Tuning a minibinder against a bacterial DNA alkylation repair enzyme

The starting design is an 89-residue minibinder that lays three helices and a loop against a largely helical face of its target, a bacterial DNA alkylation repair enzyme.

Target sequence: MREWAERDDLWLRRSAIISQLRHRERTNTQLLEDVIVPNLGDREFFVRKAIGWALRQYARTNPAWVRDVVTRHTDSMSGLSRREALKHL

Starting binder: QSPIEFADDLAARGKAMLKQMPEEDEDEDMIKRAEKGAEKLKALIASGKVKADGSPKAILKQAIAYAKKYDEDEEIEDTFDMFYSIVNQ

Modelled complex:
């Protein structure tokens, strides 16, 4: 998944970002951040939405970590990604 | 293609793309956003705020610029960004 997060194909990048959507406590948070960070500057709607979706889903398990990730990446995270990540918090 | 058909086609294509890779908890919300965006685009064209005499990209650039300048609803701008991504593929 880390290699896919940096491919030219936006759908491969999106697939990497959402690869752990249903993992809950099994989420590898280092992998999750490693696939999100290279894509934070991406203008593509579906990439920005995928970042927000992955973080929103994981927030159900570890909301403090998600708040921390959003805070640490405030300067590079799009408004869409941030709003979706924090939607239920 | 009429402006109404153009806007409705964008909403239908946006919904189809979302359903291929669904957000289990958020599908209904994103469907409503696409429909709301299509209605807003129709209204902007009907009022003359957006001119529908150019390419799909040119129409959507006007809609995005209008939303950034005059709309307080960030979801409308996000939806127009989705439509723009669709016509660029």
């Amino acid at each position: 998944m880390r290699e896919w997060a940096e491919r030219d194909d936006l759908w491969l990048r999106r697939s990497a970002i959402i690869s752990q959507l249903r993992h809950r406590e099994r989420t590898n948070t280092q992998l999750l951040e490693d696939v999100i960070v290279p894509n934070l500057g991406d203008r593509e709607f579906f990439v920005r939405k995928a970042i927000g979706w992955a973080l929103r889903q994981y927030a159900r398990t570890n909301p403090a970590w998600v708040r921390d990730v959003v805070t640490r990446h405030t300067d590079s995270m799009s408004g869409l990604s941030r709003r979706e990540a924090l939607k239920h918090l | 293609q009429s402006p109404i058909e153009f806007a409705d086609d964008l909403a239908a294509r946006g919904k189809a793309m979302l359903k291929q890779m669904p957000e289990e908890d958020e599908d209904e919300d994103m469907i409503k956003r696409a429909e709301k965006g299509a209605e807003k685009l129709k209204a902007l064209i009907a009022s003359g705020k957006v001119k529908a005499d150019g390419s799909p990209k040119a129409i959507l650039k006007q809609a995005i610029a209008y939303a950034k300048k005059y709309d307080e609803d960030e979801e409308i701008e996000d939806t127009f960004d989705m439509f723009y991504s669709i016509v660029n593929q």

All structures and binding outcomes here are computed, and none is measured.

Binder M17 in helix 1, with M82 and I86 in helix 4, covers an aromatic patch formed by target W11, F45 and F46. Around it, binder D29, E74, D78 and D81 and the acidic loop residues E24 to E26 form salt bridges with the target's arginines and lysines. This design is the first running best.

The predicted verdict on E23F/D29K is reduced binding. Neither residue at binder position 23 holds a lasting contact, while D29K removes a salt bridge to target K87. The charge reversal is a plausible cause, though this variant does not separate the mutations.

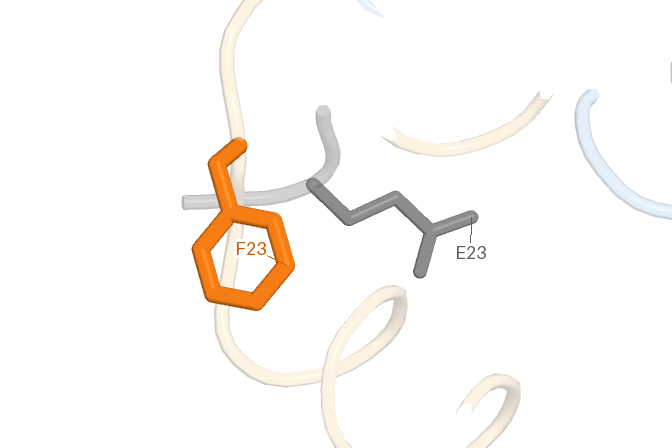
E23F, with the old binder overlaid on the new pose, has its old side chain gray and its new one orange; target residues, blue in close-ups, are too distant to appear. The close-ups each come from a single predicted structure, whose polar contacts are dashed; only those that persist from model to model count as bonds in the text.

If E23R is applied to the binder, binding is expected to go down. The glutamate has no stable partner, and the arginine only grazes target W53, so the contacts do not explain the loss.

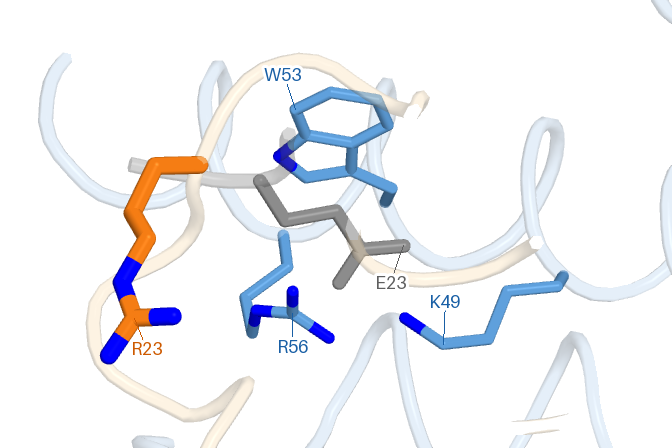
E23R beside target K49, W53 and R56.

For Q89L, predicted binding stays about the same. The terminal glutamine brushes target W11 and F46, and leucine makes no persistent contact, suggesting that this position contributes little. The starting design remains the running best.

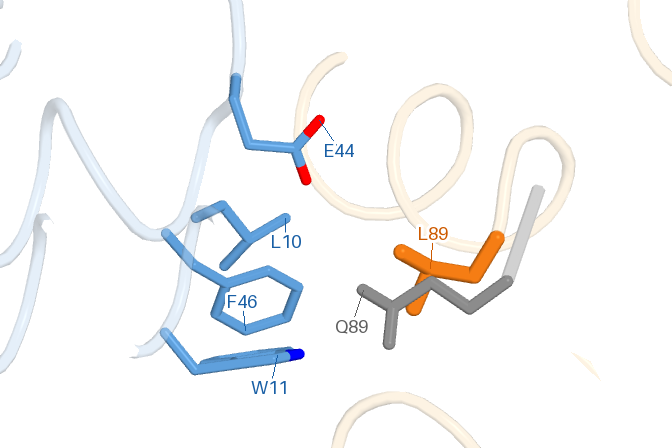
Q89L with target L10, W11, E44 and F46.

Introduced into the running best, E26G produces a predicted gain in binding. Glycine gives up salt bridges to target R56 and K87 and a hydrogen bond to target H88. Elsewhere some contacts lapse, but binder L18 and E23 settle against target K49, and binder M21 against target F46. Glycine's backbone freedom may let the loop sit better. E26G is carried forward.

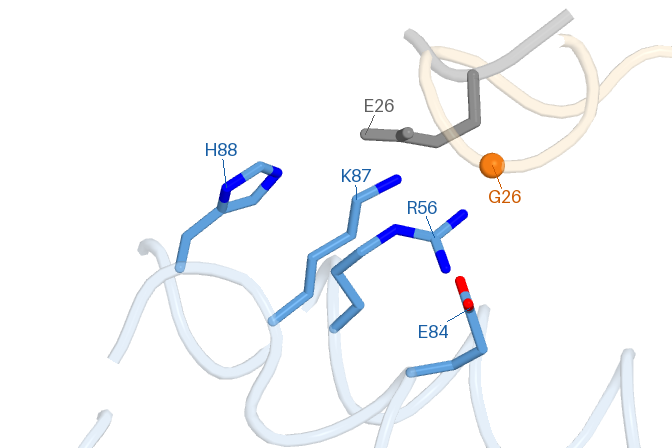
E26G with target R56, E84, K87 and H88.

The verdict on D25Y is weaker predicted binding. In the running best, binder D25 forms a salt bridge with target R56 and hydrogen bonds with target K87 and H88. Tyrosine exchanges these for packing against target W53, apparently a poor trade.

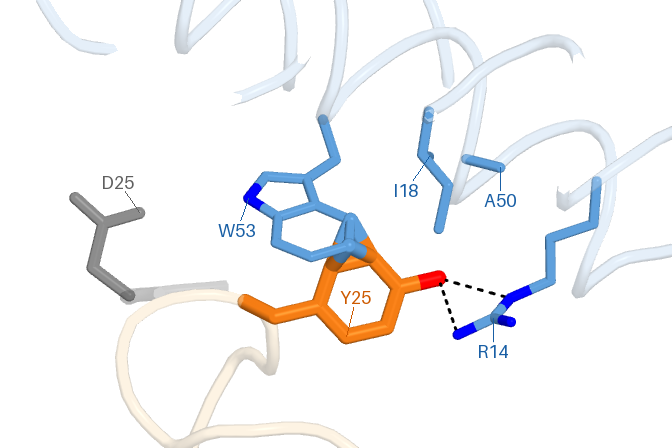
D25Y, old binder overlaid on the new pose, with target R14, I18, A50 and W53.

If D25E is applied instead, computed binding goes down. Glutamate keeps the charge but holds none of the aspartate's contacts, which suggests that side-chain length matters here too.

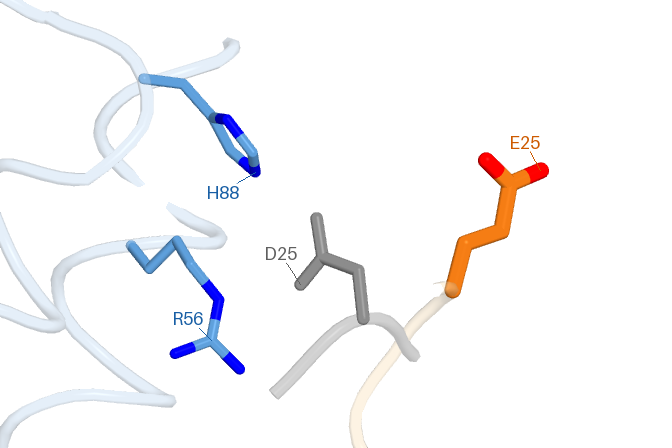
D25E beside target R56 and H88.

For L18Y/M21D, predicted binding goes up greatly. Binder L18 rests only on target K49, whereas tyrosine reaches target F46, K49 and W53. M21D gives up packing against target W11, R14 and F46. The pose shifts, adding backbone hydrogen bonds from binder M17 to target R14 and from binder P22 and E23 to target R22. A broad ring plausibly suits two aromatics and a lysine's hydrocarbon stem, but neither mutation can be credited alone. Both enter the running best.

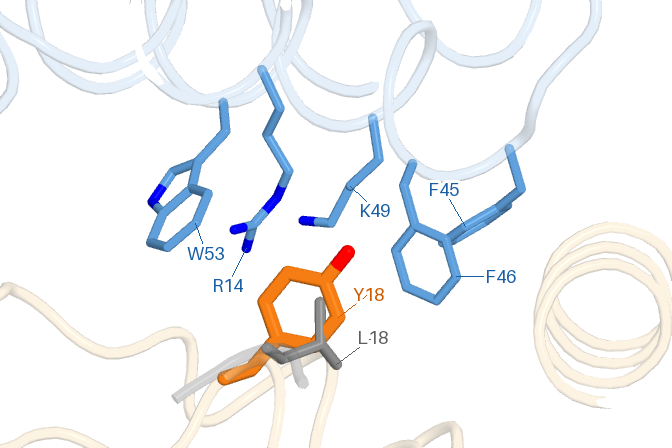
L18Y, old binder overlaid on the new pose, with target F46, K49 and W53.

Introduced into this new running best, D25Y produces a large predicted loss. Binder D25 now forms a salt bridge with target R22, which tyrosine abandons to lie against target R14. Binder Y18 also loses target W53, so the disturbance seems to spread beyond the loop.

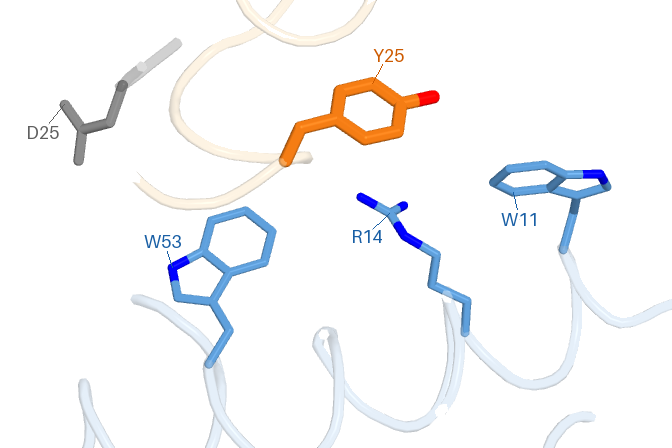
D25Y, old binder overlaid on the new pose, with target W11, R14 and W53.

The modelled verdict on Y18F is reduced binding. Phenylalanine keeps the tyrosine's packing partners and adds target F45, but the backbone hydrogen bond between binder E23 and target R22 disappears. The hydroxyl evidently helps, although it has no identified hydrogen bond to the target.

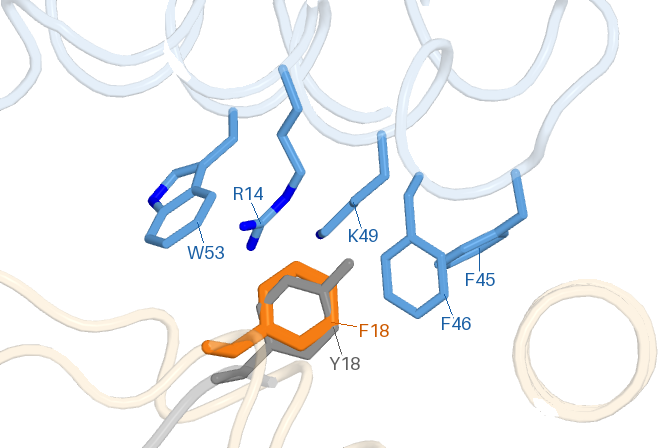
Y18F with target F45, F46, K49 and W53.

If E23Y/D25Y is applied, binding is predicted to fall sharply. Binder Y23 lies against target L21 and W53, but Y25 finds no lasting partner. The loop loses its salt bridge and backbone hydrogen bonds to target R22, and the new packing apparently cannot replace them.

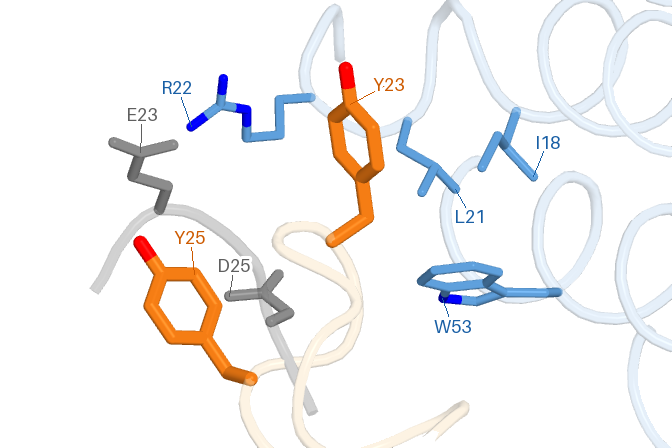
E23Y/D25Y, old binder overlaid on the new pose, with target L21, R22 and W53.

For D78E, predicted binding goes down. Both acids touch target L80 and pair with target R83, so the contacts leave the result unexplained. The longer side chain may simply cost more to hold in place.

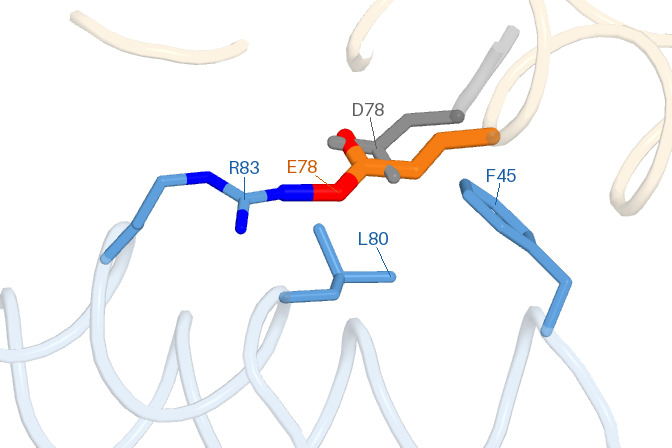
D78E with target F45, L80 and R83.

Introduced into the running best, E24P/D25Y produces a large loss in computed binding. Binder E24 only skims target R22, whereas proline meets target W53 and makes a backbone hydrogen bond with target R56. Tyrosine lies against target F45 and K49, giving up the aspartate's bridge to target R22, and binder Y18 loses target F46. The new contacts seem to displace more useful ones.

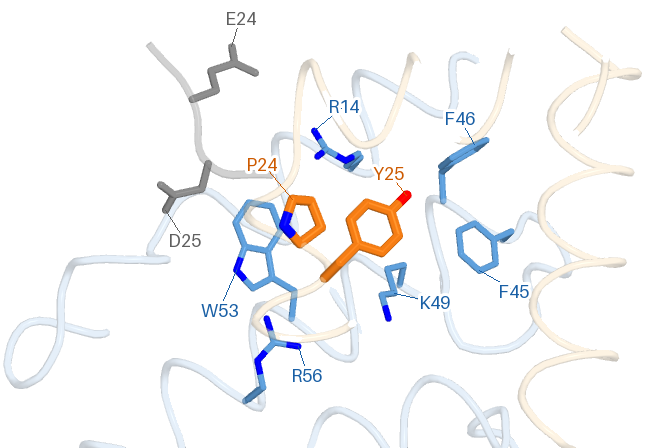
E24P/D25Y, old binder overlaid on the new pose, with target F45, K49, W53 and R56.

The predicted verdict on D25Y/G26E is much weaker binding. Where glycine only brushes target W53, the restored glutamate bridges to target R56. Tyrosine has no stable contact, however, and the loop again loses its bonds to target R22. Every variant containing D25Y has lost ground, whatever accompanies it.

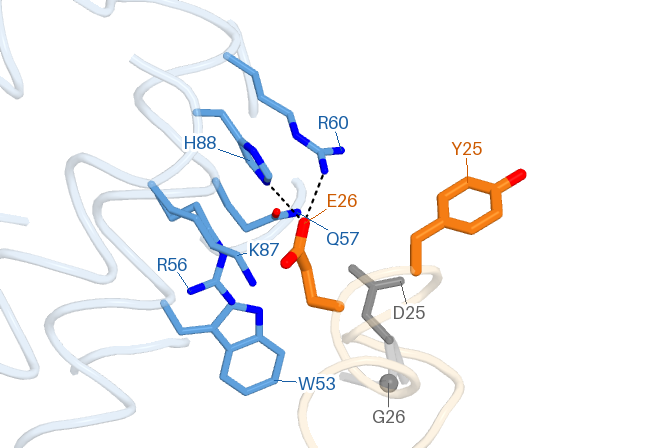
D25Y/G26E, old binder overlaid on the new pose, with target W53, R56, R60 and K87.

If M30L is applied, expected binding drops steeply. This helix 2 methionine rests against target F45 and K49, and leucine holds neither. Binder Y18 also loses target F46 and W53. A shorter, branched side chain probably cannot match methionine's reach, despite similar hydrophobicity.

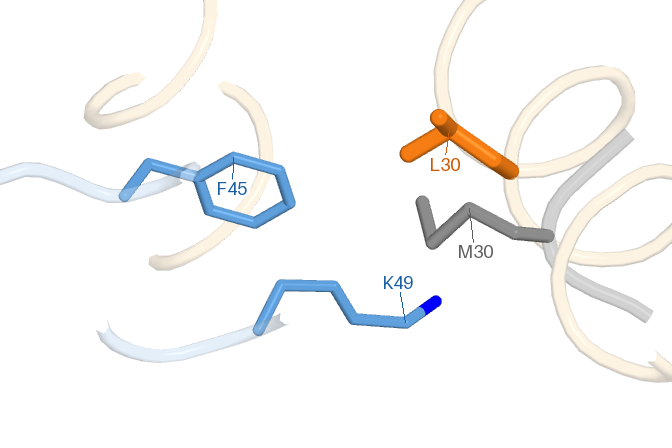
M30L beside target F45 and K49.

For D29Y, predicted binding goes far down. Tyrosine still touches target K87 and hydrogen bonds to it, but the salt bridge is gone, and binder Y18 loses target K49. Together with the earlier variant containing D29K, this suggests that the position needs negative charge.

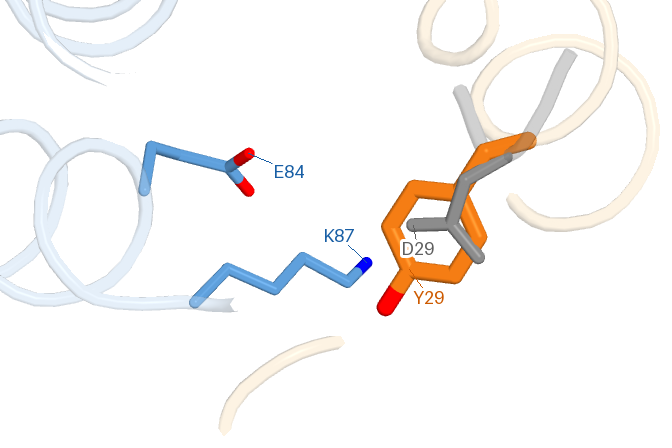
D29Y beside target E84 and K87.

Introduced into the running best, P22F produces essentially no change in predicted binding and is not kept. Phenylalanine finds no steady partner, and binder positions 22 and 23 lose their backbone hydrogen bonds to target R22. Those bonds therefore look dispensable, and are unlikely to explain the earlier losses alone.

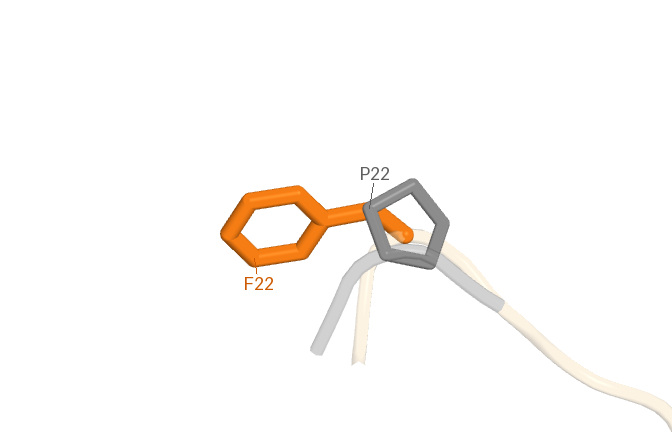
P22F, with no target residue near enough to draw.

The computed verdict on Y18F/M30Y is reduced binding. Binder Y30 keeps methionine's contacts with target F45 and K49 and adds a hydrogen bond to target E84. The pose shifts, however, leaving binder F18 against target F45 instead of F46, K49 and W53. Since Y18F is unfavorable alone, the effect of M30Y remains uncertain.

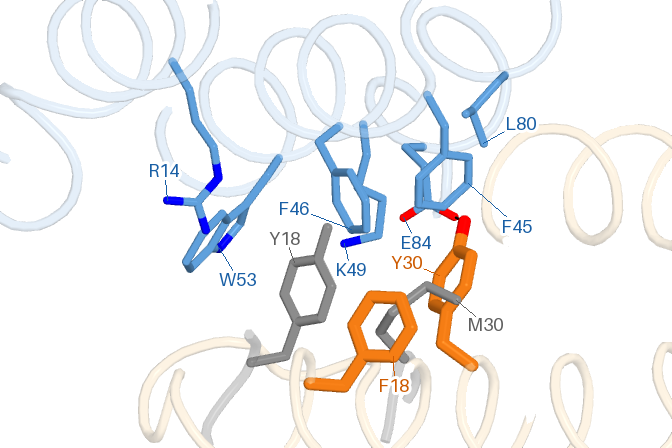
Y18F/M30Y with target F45, F46, K49, W53 and E84.

If E74K is applied, binding is predicted to go up. Lysine in helix 4 still lies against target R83 but loses the glutamate's salt bridge to it. No new contact accounts for the gain, a reminder that a modelled salt bridge need not be a net benefit. E74K is kept.

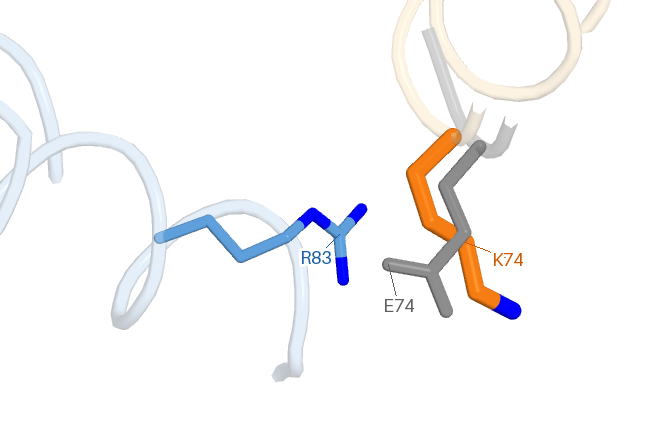
E74K beside target R83.

The best design overall carries L18Y/M21D/E26G/E74K. Its interface is modelled with confidence, and its predicted binding is far better than that of the starting design.

Final binder: QSPIEFADDLAARGKAMYKQDPEEDGDEDMIKRAEKGAEKLKALIASGKVKADGSPKAILKQAIAYAKKYDEDKEIEDTFDMFYSIVNQ

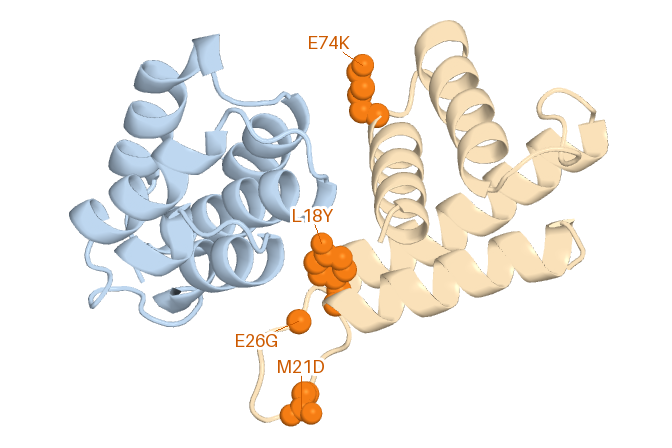
The final complex, with the target pale blue, the binder pale orange and the side chains changed from the start as orange spheres.

The predictions favor a binder that covers target F45, F46, K49 and W53 with tyrosine at binder position 18 and methionine at 30, supported by binder M17, M82 and I86, whose roles are inferred from contacts alone. Around this patch they favor aspartates at binder positions 25, 29 and 78, facing target R22, K87 and R83 respectively. Acid is not preferred everywhere: glycine at binder position 26 and lysine at 74 both do better than glutamate.

The predictions argue against trading binder D25 or D29 for tyrosine, and against gaining loop packing at the expense of binder D25. They also caution against substitutions that look conservative, since D25E, D78E, Y18F and especially M30L all weaken predicted binding.